Side-chain replacements in a minibinder against a Streptomyces Pvc16 N-terminal domain-containing protein

Target, the Pvc16 N-terminal domain-containing protein: MSVVHRVDETLKEGLLRGPLRAANAQVLFETPDSDWAARRSGPCVNVFLYGIEEDSSRTQSGGVSVVDEQGAVVGYGTPPRFFRLLYLVSVWAQSVQDEHRMLGTLLEWCVRTEELTVTGVPGRGDPGARLSLGLRETPPGAESAASRLWTSLGTPARPVLDLVVTVPLGRPTQDTGPAPAKGLALRALQLPDTAQRSGDPATTPPMSEPAQPVRRRSIQEMA

Starting minibinder, 64 residues: SEEEVEEVLNYAKEFMDFLLEELGLDNGIWLVEATMDYADGRSIVAEVLKDKDGKIEADWEEYN

The predicted pose of the binder on its target:
């Protein structure tokens, strides 16, 4: 079962037990394009994963101890890497008042809930991985994720929460595989169905614009 | 250099494989970007795109 699936389940349980415990609403993980918006029925909170970024500011250097169930060191592994899962959280109900009420409750929950424990870790005394929750800030002068996403999805804009879930991922084994290279940044964006060109999502500016780029070979692969 | 380009492309491809296989994100259209900044001020940006049919395209650019 993938980590994202377990994160989604953890978010769903947290929402249903917390801000939605007295609400008659579903928690969905759909792409909120115009077709979906037209077909949906009933009140829901939609939690759309739109991007993933590596958070290298939390990455440790060097090895970490690997311990067994008794706490004895059985080896050394690579430190965990941290990734930010970027979710666009939208509320859909019969009236704007109901939507705003639910959004306000969700906002309060996000501010109060700094961590969640990953659901479904099999019992071996492991307390499970902890997820850090936060709301993403739009850098000054930048376009918000919501603005870009509603435009590319073709769905009329509505208020959202831009939720960031930071998860530790890694191989806490005796694997001595390569540590992440310094100077490397990794990110991934989910694009609407109309984006099909290599290297042209148009929504991802380069980190900097060099004065004299050296043009390159394109490599195309069939999966 | 060509070795450096291949390295950054491999990081991007490995991250795409990680998304598809470990994170289970094989639906939809995903764009992966790997940016490597070197001490001499150069940058290499590699992009890997998976379309809705699962086809993979890759490209790169080097900046001085």
């Amino acid at each position: 079962m993938s980590v994202v699936h377990r994160v989604d389940e953890t978010l769903k349980e947290g929402l249903l037990r917390g801000p939605l415990r007295a609400a008659n609403a579903q928690v969905l993980f759909e792409t909120p394009d115009s077709d979906w918006a037209a077909r949906r029925s009933g009140p829901c909170v939609n939690v759309f994963l739109y991007g993933i970024e590596e958070d290298s500011s939390r990455t440790q250097s060097g090895g970490v101890s690997v311990v067994d169930e008794q706490g004895a060191v059985v080896g050394y592994g690579t430190p965990p890497r941290f990734f930010r899962l970027l979710y666009l959280v939208s509320v859909w109900a019969q009236s704007v008042q109901d939507e705003h009420r639910m959004l306000g409750t969700l906002l309060e929950w996000c501010v109060r809930t700094e961590e969640l424990t990953v659901t479904g870790v099999p019992g071996r005394g492991d307390p499970g991985a902890r997820l850090s929750l936060g709301l993403r800030e739009t850098p000054p002068g930048a376009e918000s994720a919501a603005s870009r996403l509603w435009t590319s999805l073709g769905t009329p804009a509505r208020p959202v929460l831009d939720l960031v879930v930071t998860v530790p991922l890694g191989r806490p084994t005796q694997d001595t595989g390569p540590a992440p290279a310094k100077g490397l940044a990794l990110r991934a964006l989910q694009l609407p169905d109309t984006a099909q060109r290599s290297g042209d999502p148009a929504t991802t500016p380069p980190m900097s614009e060099p004065a004299q780029p050296v043009r390159r070979r394109s490599i195309q692969e069939m999966a | 250099s060509e070795e450096e380009v291949e390295e950054v492309l491999n990081y991007a491809k490995e991250f795409m494989d990680f998304l598809l296989e470990e994170l289970g994100l094989d639906n939809g259209i995903w764009l992966v970007e790997a940016t490597m900044d070197y001490a001499d001020g150069r940058s290499i940006v590699a992009e890997v795109l998976k379309d809705k049919d699962g086809k993979i395209e890759a490209d790169w650019e080097e900046y001085n």

Every structure and binding outcome described here was computed, and none was measured in an experiment.

The site had three parts in the starting model. The binder's helix laid Phe15, Phe18, Leu19 and Leu23 against a hydrophobic surface that included target Val3, Val4, Ile52, Phe83, Leu169 and Leu186. Its first strand and the preceding loop paired through backbone hydrogen bonds with target Gly183 to Leu191. Its third strand ran along the target's arginine-rich C-terminal segment, Pro210 to Ala223. All replacements were made in the binder, and each variant was built on and compared with the best design so far.

1. The variant p.Ile29Phe/p.Trp30Phe was predicted to destabilize the complex severely. Ile29, in the binder's loop, had touched target Leu191 and Asp193, while Trp30 opened the first strand against target Leu49 and Ala188 to Gln190. The variant could not be placed reliably, so its contacts were unknown. Losing the broad indole ring or crowding the loop may have been responsible.

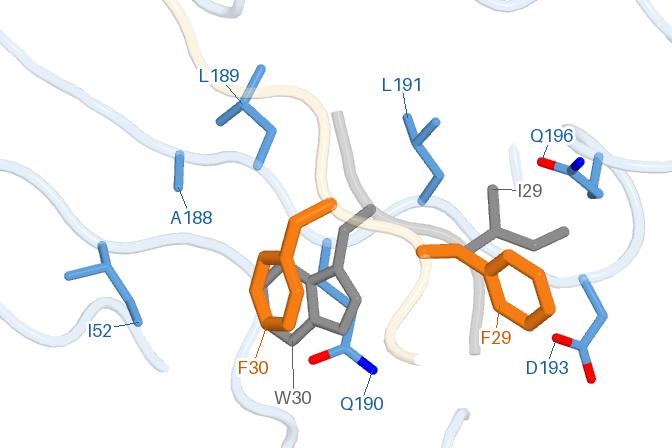
Close-up of p.Ile29Phe/p.Trp30Phe, with old side chains gray, new ones orange and target residues, including Ile52, Ala188 and Leu191, blue. The close-ups each come from a single predicted structure, whose polar contacts are dashed; the text counts only contacts that most of the models share.

2. With p.Ile29Asp/p.Ala58Ile, the design was a poorer predicted binder. Binder Asp29 kept the backbone bond to target Leu191 but lost target Asp193. In the binder's third strand, Ala58 had paired with target Ile219, whereas the bulkier Ile58 only grazed nearby residues. Disturbed strand pairing was a plausible cause, though neither replacement was tested alone.

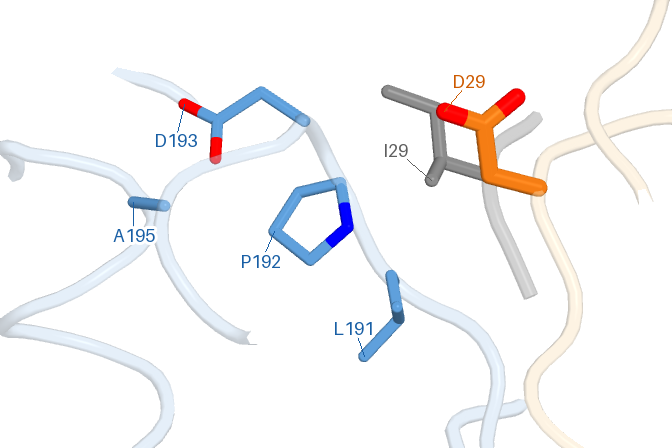
The p.Ile29Asp replacement beside target Leu191, Pro192 and Asp193.

3. The pair p.Leu23Phe/p.Ile29Val was predicted to stabilize the complex greatly. At the end of the binder's helix, Leu23 had rested on target Val3 and Val4. Phe23 retained them, reached target Ile52, Phe83, Leu85 and Leu169, and added a backbone bond to target Val4. Binder Val29 simply preserved the isoleucine's contacts, so the likelier explanation was that the ring filled a hydrophobic pocket more completely. Both replacements were carried forward.

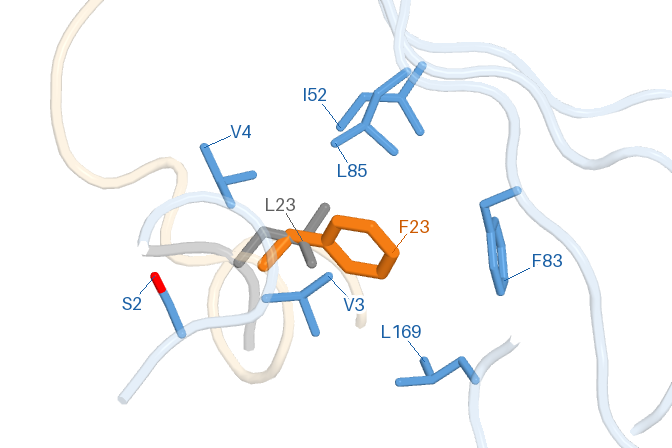
The p.Leu23Phe replacement among target Val3, Val4, Ile52, Phe83, Leu85 and Leu169.

4. Introducing p.Val29Asp/p.Leu49Tyr gave a better predicted binder, and both replacements were kept. Binder Asp29 retained only the backbone bond to target Leu191. In the binder's second strand, position 49 moved from target Gln196 and Arg197 onto that same leucine as the pose shifted. The tyrosine ring may have taken over the packing that valine had supplied.

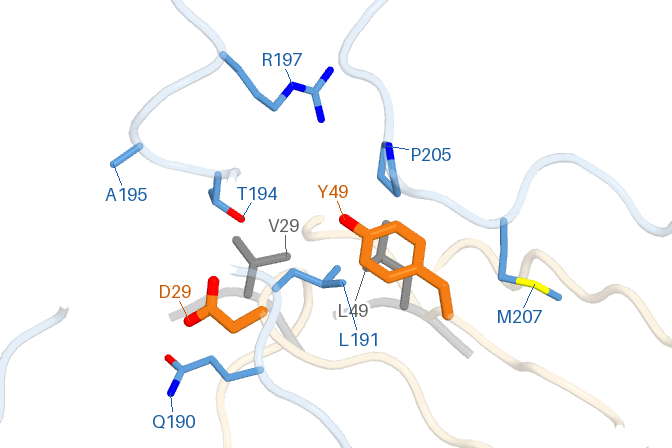
Binder p.Val29Asp/p.Leu49Tyr near target Gln190, Leu191 and Arg197.

5. The combination p.Met36Gln/p.Ala58Pro was expected to hurt binding badly. Met36, in the binder's first strand, had lain against target Gly183 and Leu184, while binder Ala58 by now had no stable contact. No trustworthy arrangement of the complex emerged. Glutamine is more polar than methionine, and proline lacks the amide hydrogen used in strand pairing, so either could have done harm.

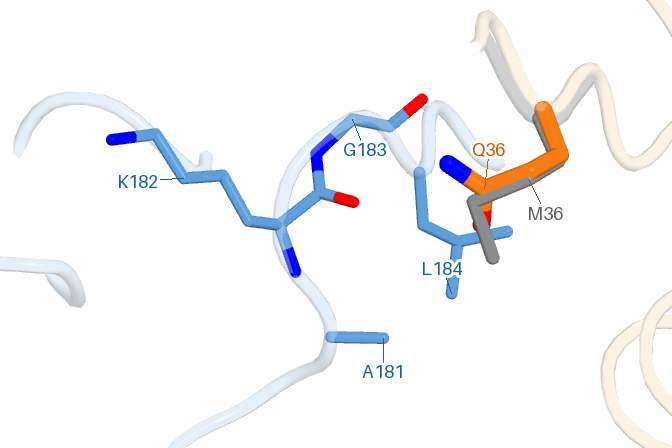
The p.Met36Gln replacement, laid onto the earlier design's pose, beside target Ala181 to Leu184.

6. After p.Thr35Val/p.Asp37Ser, predicted binding was essentially unchanged, and the pair was not adopted. Although the pose moved, these first-strand positions kept their backbone bonds to target Ala185 and Gly183, respectively. Contacts made through the main chain probably left some freedom in the choice of side chain.

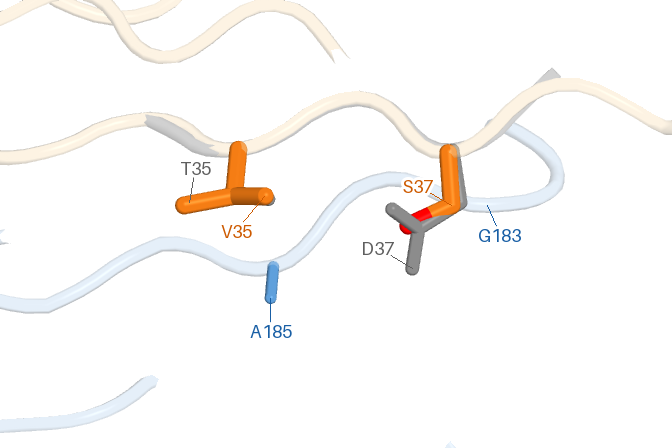
Binder p.Thr35Val/p.Asp37Ser opposite target Gly183 and Ala185, with the old binder laid onto the new pose.

7. The variant p.Glu6Trp/p.Tyr11Met was a far poorer predicted binder. Position 6 of the binder's helix made no lasting contact with either side chain. Binder Tyr11 had covered target Ala181 and Leu184, but methionine reached only the latter. Reduced packing or an unpartnered tryptophan may have outweighed the third-strand contacts gained in the altered pose.

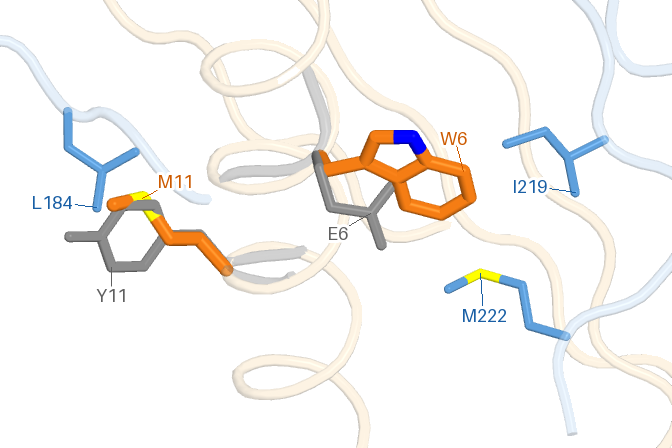
Binder p.Glu6Trp/p.Tyr11Met with target Leu184, Ile219 and Met222, the old binder superimposed on the new pose.

8. Making p.Leu9Ala/p.Glu21Asp left the predicted stability about where it was, and neither replacement was retained. These helix positions did not engage the target consistently before or after, which probably explained their tolerance. The pose shifted and traded contacts elsewhere with little net effect.

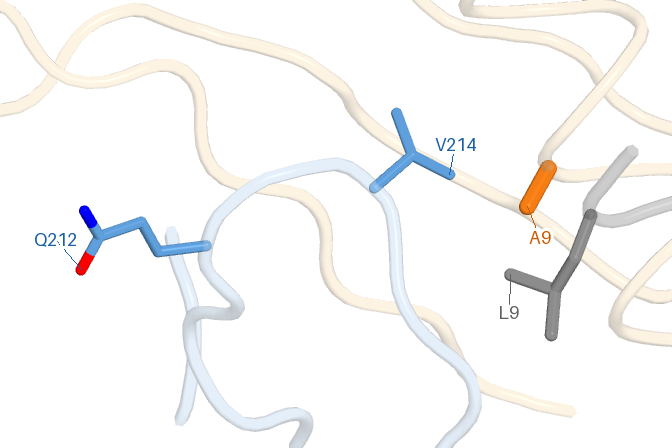
The p.Leu9Ala replacement shown with target Gln212 and Val214.

9. The pair p.Tyr11Glu/p.Ala58Ile was predicted to destabilize the complex. Binder Glu11, like methionine earlier, kept target Leu184 and lost target Ala181. Binder Ile58 restored a backbone bond to target Ile219, but in the shifted pose binder Trp30 left target Ile52. Both results at position 11 suggested that a ring suited this nonpolar spot, although each involved a second replacement.

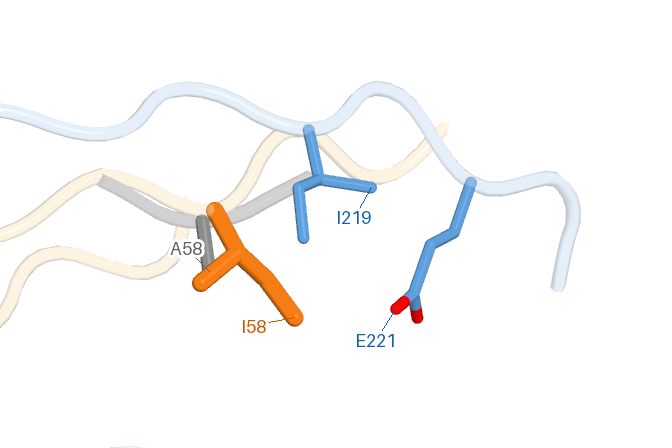
The p.Ala58Ile replacement near target Ile219 and Glu221, with the old binder overlaid on the new pose.

10. Combining p.Thr35Val/p.Ala58Ile produced a poorer predicted binder. Binder Val35 maintained the backbone bond to target Ala185, and binder Ile58 merely brushed target Arg215, where alanine had lacked a regular partner. Because Val35 had been tolerated in variant 6, suspicion fell on the isoleucine, though the contacts showed no clear cause.

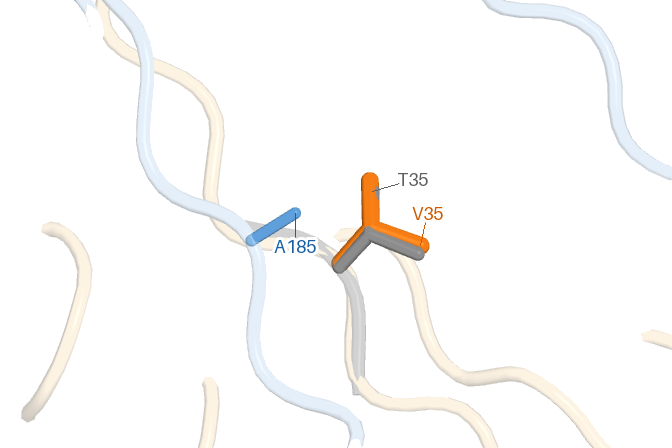
The p.Thr35Val replacement opposite target Ala185, with the old binder laid onto the new pose.

11. The replacements p.Glu22Arg/p.Lys55Arg were expected to hurt binding greatly. In the binder's helix, Arg22 settled against target Leu169, which glutamate had only skimmed. In its third strand, Arg55 gained faint contact with target Gln220 and Glu221. Meanwhile binder Trp30 lost target Tyr50, Gly51 and Ile52. The charge reversal may have favored a pose that seated this tryptophan less well.

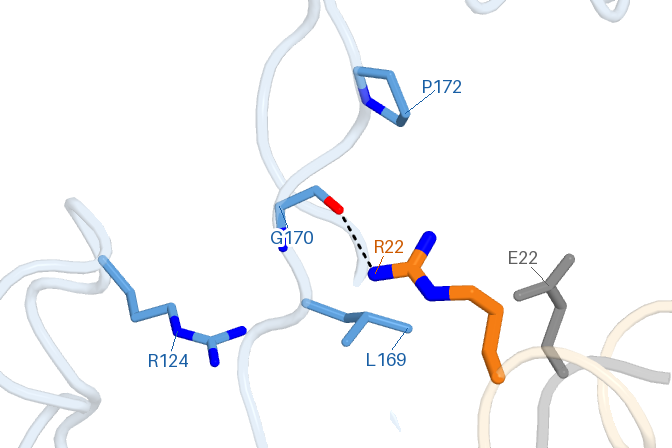
The p.Glu22Arg replacement near target Arg124, Leu169 and Pro172.

12. With p.Phe18Trp/p.Glu57Leu, the complex was predicted to be less stable. Binder Trp18 kept the helix's contacts with target Phe83 and Leu169, added target Thr176 and Gly177, and hydrogen-bonded to the backbone of target Asp175. Binder Leu57 newly met target Ile219 and Glu221. However, binder Phe23, Trp30 and Tyr49 lost target Phe83, Ile52 and Leu191, respectively. The added contacts apparently came at the cost of more valuable ones.

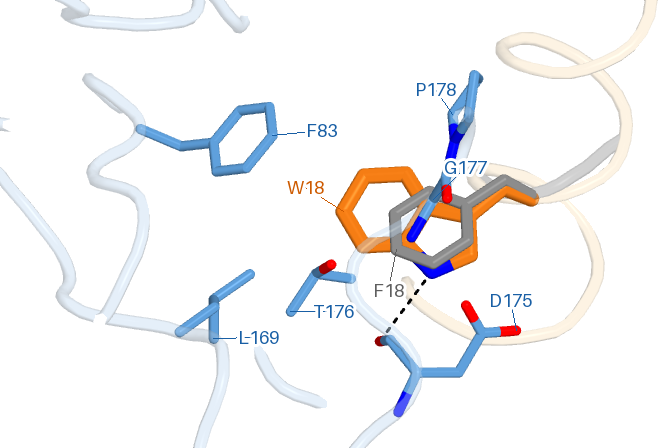
The p.Phe18Trp replacement among target Phe83, Leu169 and Asp175 to Pro178, the old binder superimposed on the new pose.

13. The variant p.Leu20Glu/p.Thr35Val was a poorer predicted binder. Binder position 20 had no persistent target contact in either form, and position 35 again held target Ala185. As the pose moved, binder Tyr11 lost target Ala181 and binder Tyr49 lost target Leu191. Leu20 may have supported the binder's own helix packing, but the direct contacts did not explain the result.

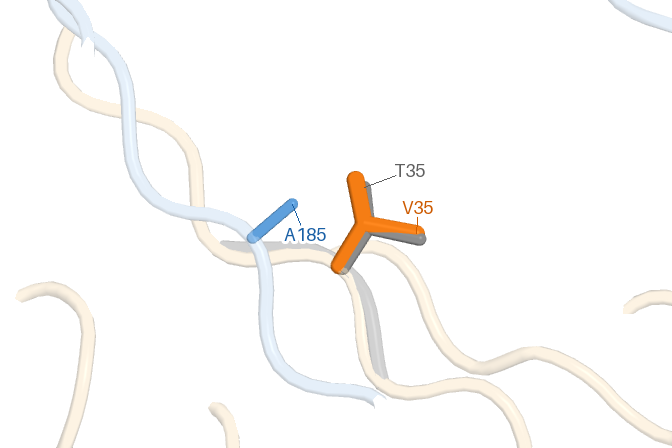
Target Ala185 and binder p.Thr35Val, with the old binder overlaid on the new pose.

14. Introducing p.Phe23Trp/p.Trp60Leu was predicted to destabilize the complex. Binder Trp23 occupied much the same pocket but lost target Val4, and nearby binder Phe18 and Leu19 lost target Phe83 and Ile52, respectively. Binder position 60 exchanged target Gln212 and Arg216 for Ile219 and a backbone bond to Arg217. The indole may have been too large for the pocket, although the third-strand replacement could also have contributed.

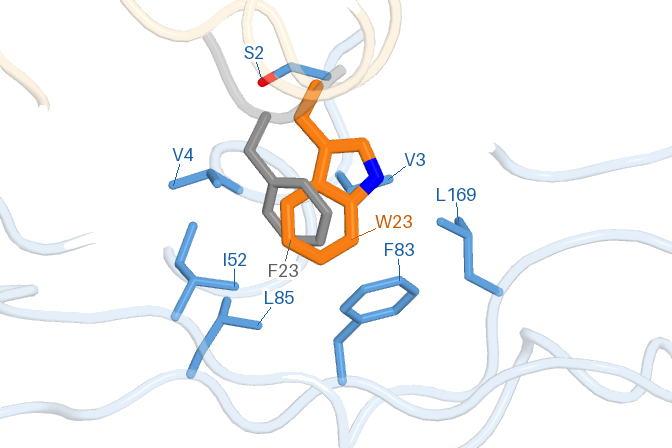
The p.Phe23Trp replacement among target Val3, Val4, Ile52, Phe83 and Leu169.

15. The pair p.Asp29Glu/p.Glu57Thr was expected to hurt binding. The longer binder Glu29 kept its backbone bond, touched target Pro192 and formed a salt bridge with target Arg197, while binder Thr57 gained only marginal contact with target Ile219. Binder Leu31 and Tyr49 both came away from target Leu191. The salt bridge perhaps could not repay this lost hydrophobic packing.

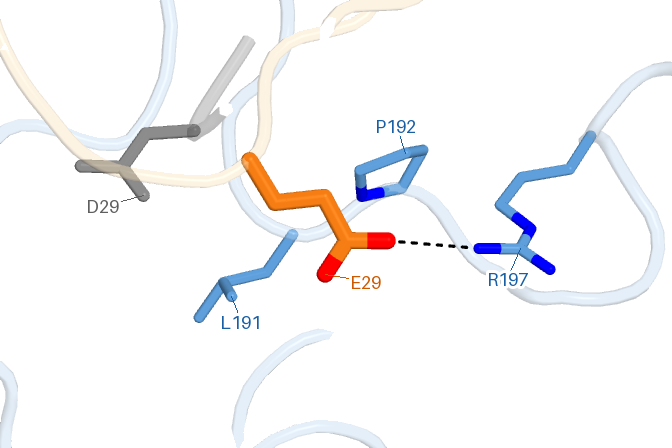
The p.Asp29Glu replacement with target Leu191, Pro192 and Arg197, the old binder laid onto the new pose.

16. The combination p.Glu14Trp/p.Glu47Thr was expected to help binding, and both replacements were carried forward. Neither glutamate had made a sustained contact. From the binder's helix, Trp14 spread over target Arg81, Thr176, Gly177, Pro178 and Leu186, and binder Tyr11 also reached that proline. Thr47, in the binder's second strand, scarcely met target Pro201. The gain probably came from the indole covering additional surface, though its effect was not isolated.

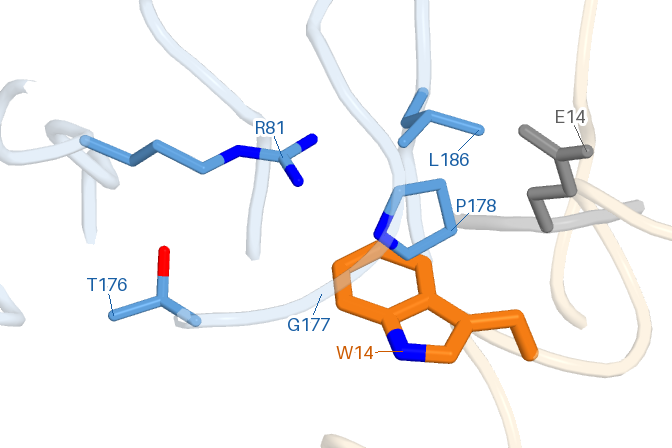
The p.Glu14Trp replacement beside target Arg81, Thr176 to Pro178 and Leu186.

17. Making p.Ala34Gly/p.Tyr49Phe gave a much poorer predicted binder. Position 34 in the binder's first strand made only light contact around target Ala185 in either form. Binder Phe49 kept target Leu191 but lost target Gly199, and binder Asp59 lost target Pro201. These modest changes hardly explained so large an effect. Glycine may have loosened the strand, or the tyrosine hydroxyl may have mattered.

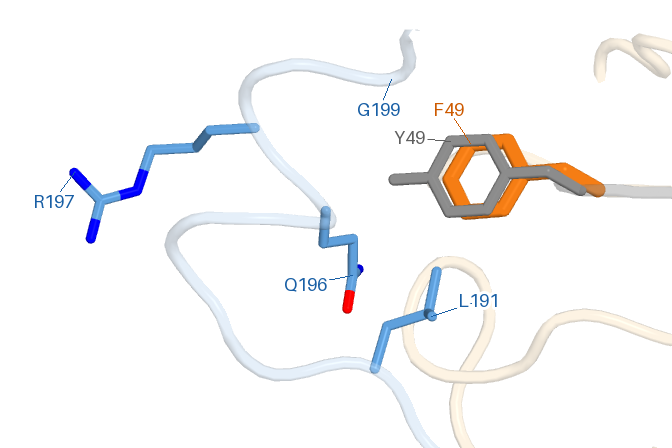
The p.Tyr49Phe replacement near target Leu191, Arg197 and Gly199.

18. The variant p.Glu22Val/p.Leu31Tyr was predicted to destabilize the complex. Binder Val22 preserved a backbone bond to target Val3. In the binder's first strand, Tyr31 kept the leucine's contacts with target Leu189, Leu191 and Thr204 and added hydrogen bonding to that threonine. Elsewhere, binder Met36 lost target Gly183 and binder Asp59 lost target Pro201. This mixture offered no clear explanation.

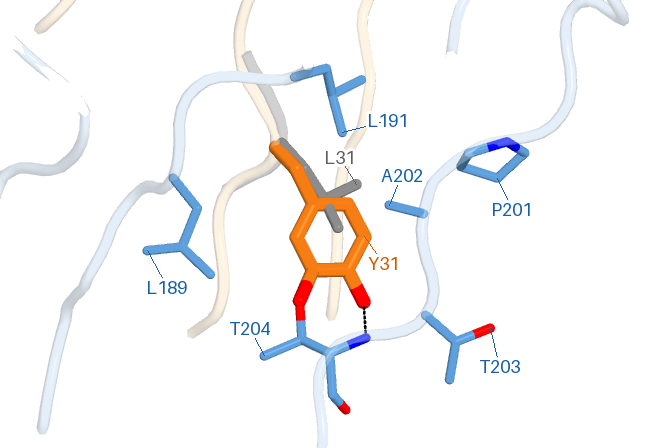
The p.Leu31Tyr replacement among target Leu189, Leu191 and Pro201 to Thr204.

The best design overall was variant 16, a far better predicted binder than the start, with a confidently modelled interface. Relative to the starting sequence, it carried p.Glu14Trp/p.Leu23Phe/p.Ile29Asp/p.Glu47Thr/p.Leu49Tyr.

Final minibinder: SEEEVEEVLNYAKWFMDFLLEEFGLDNGDWLVEATMDYADGRSIVATVYKDKDGKIEADWEEYN

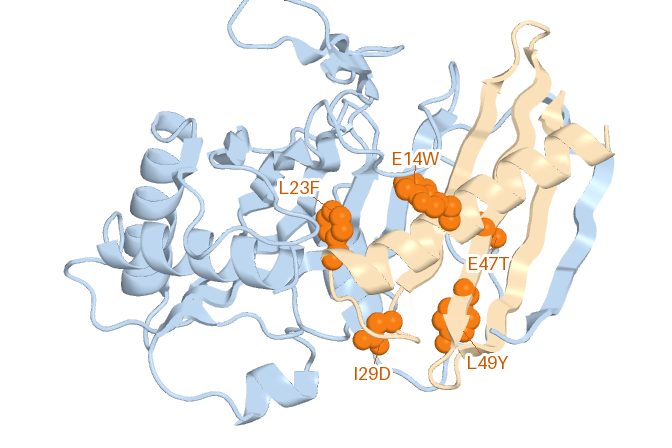
The whole final complex, with the target pale blue, the binder pale orange and side chains that differ from the start as orange spheres.

Against this target, the predictions favored a helix with an aromatic face. Binder Phe23 fitted the pocket around target Ile52, Phe83, Leu85 and Leu169, supported by binder Phe15, Phe18 and Leu19. Binder Trp14 and Tyr11 extended that face toward target Pro178, Leu184 and Leu186.

They also favored an intact first strand paired with target Gly183 to Leu191. On the binder, this meant a broad ring at Trp30, nonpolar packing from Leu31 and Met36, and a neighboring tyrosine at position 49 to help cover target Leu191. Acidic side chains suited the target's arginines: binder Glu33 faced target Arg187, and binder Asp59, Glu61 and Glu62 faced target Arg215 and Arg216. Binder positions 9, 21, 35 and 37 accepted modest replacements in the pairs that left predicted binding unchanged.

Because replacements came in pairs, the cautions remained inferences. The predictions disfavored binders that lost the ring at position 11, shrank Trp30 or Trp60, enlarged Phe18, Phe23 or Leu31, charged position 20 or replaced Glu22. The same held for glycine at 34, glutamine at 36, phenylalanine at 49, and proline or isoleucine at 58. Added contacts were generally not favored when they came with losses in the existing packing on target Ile52, Phe83 and Leu191.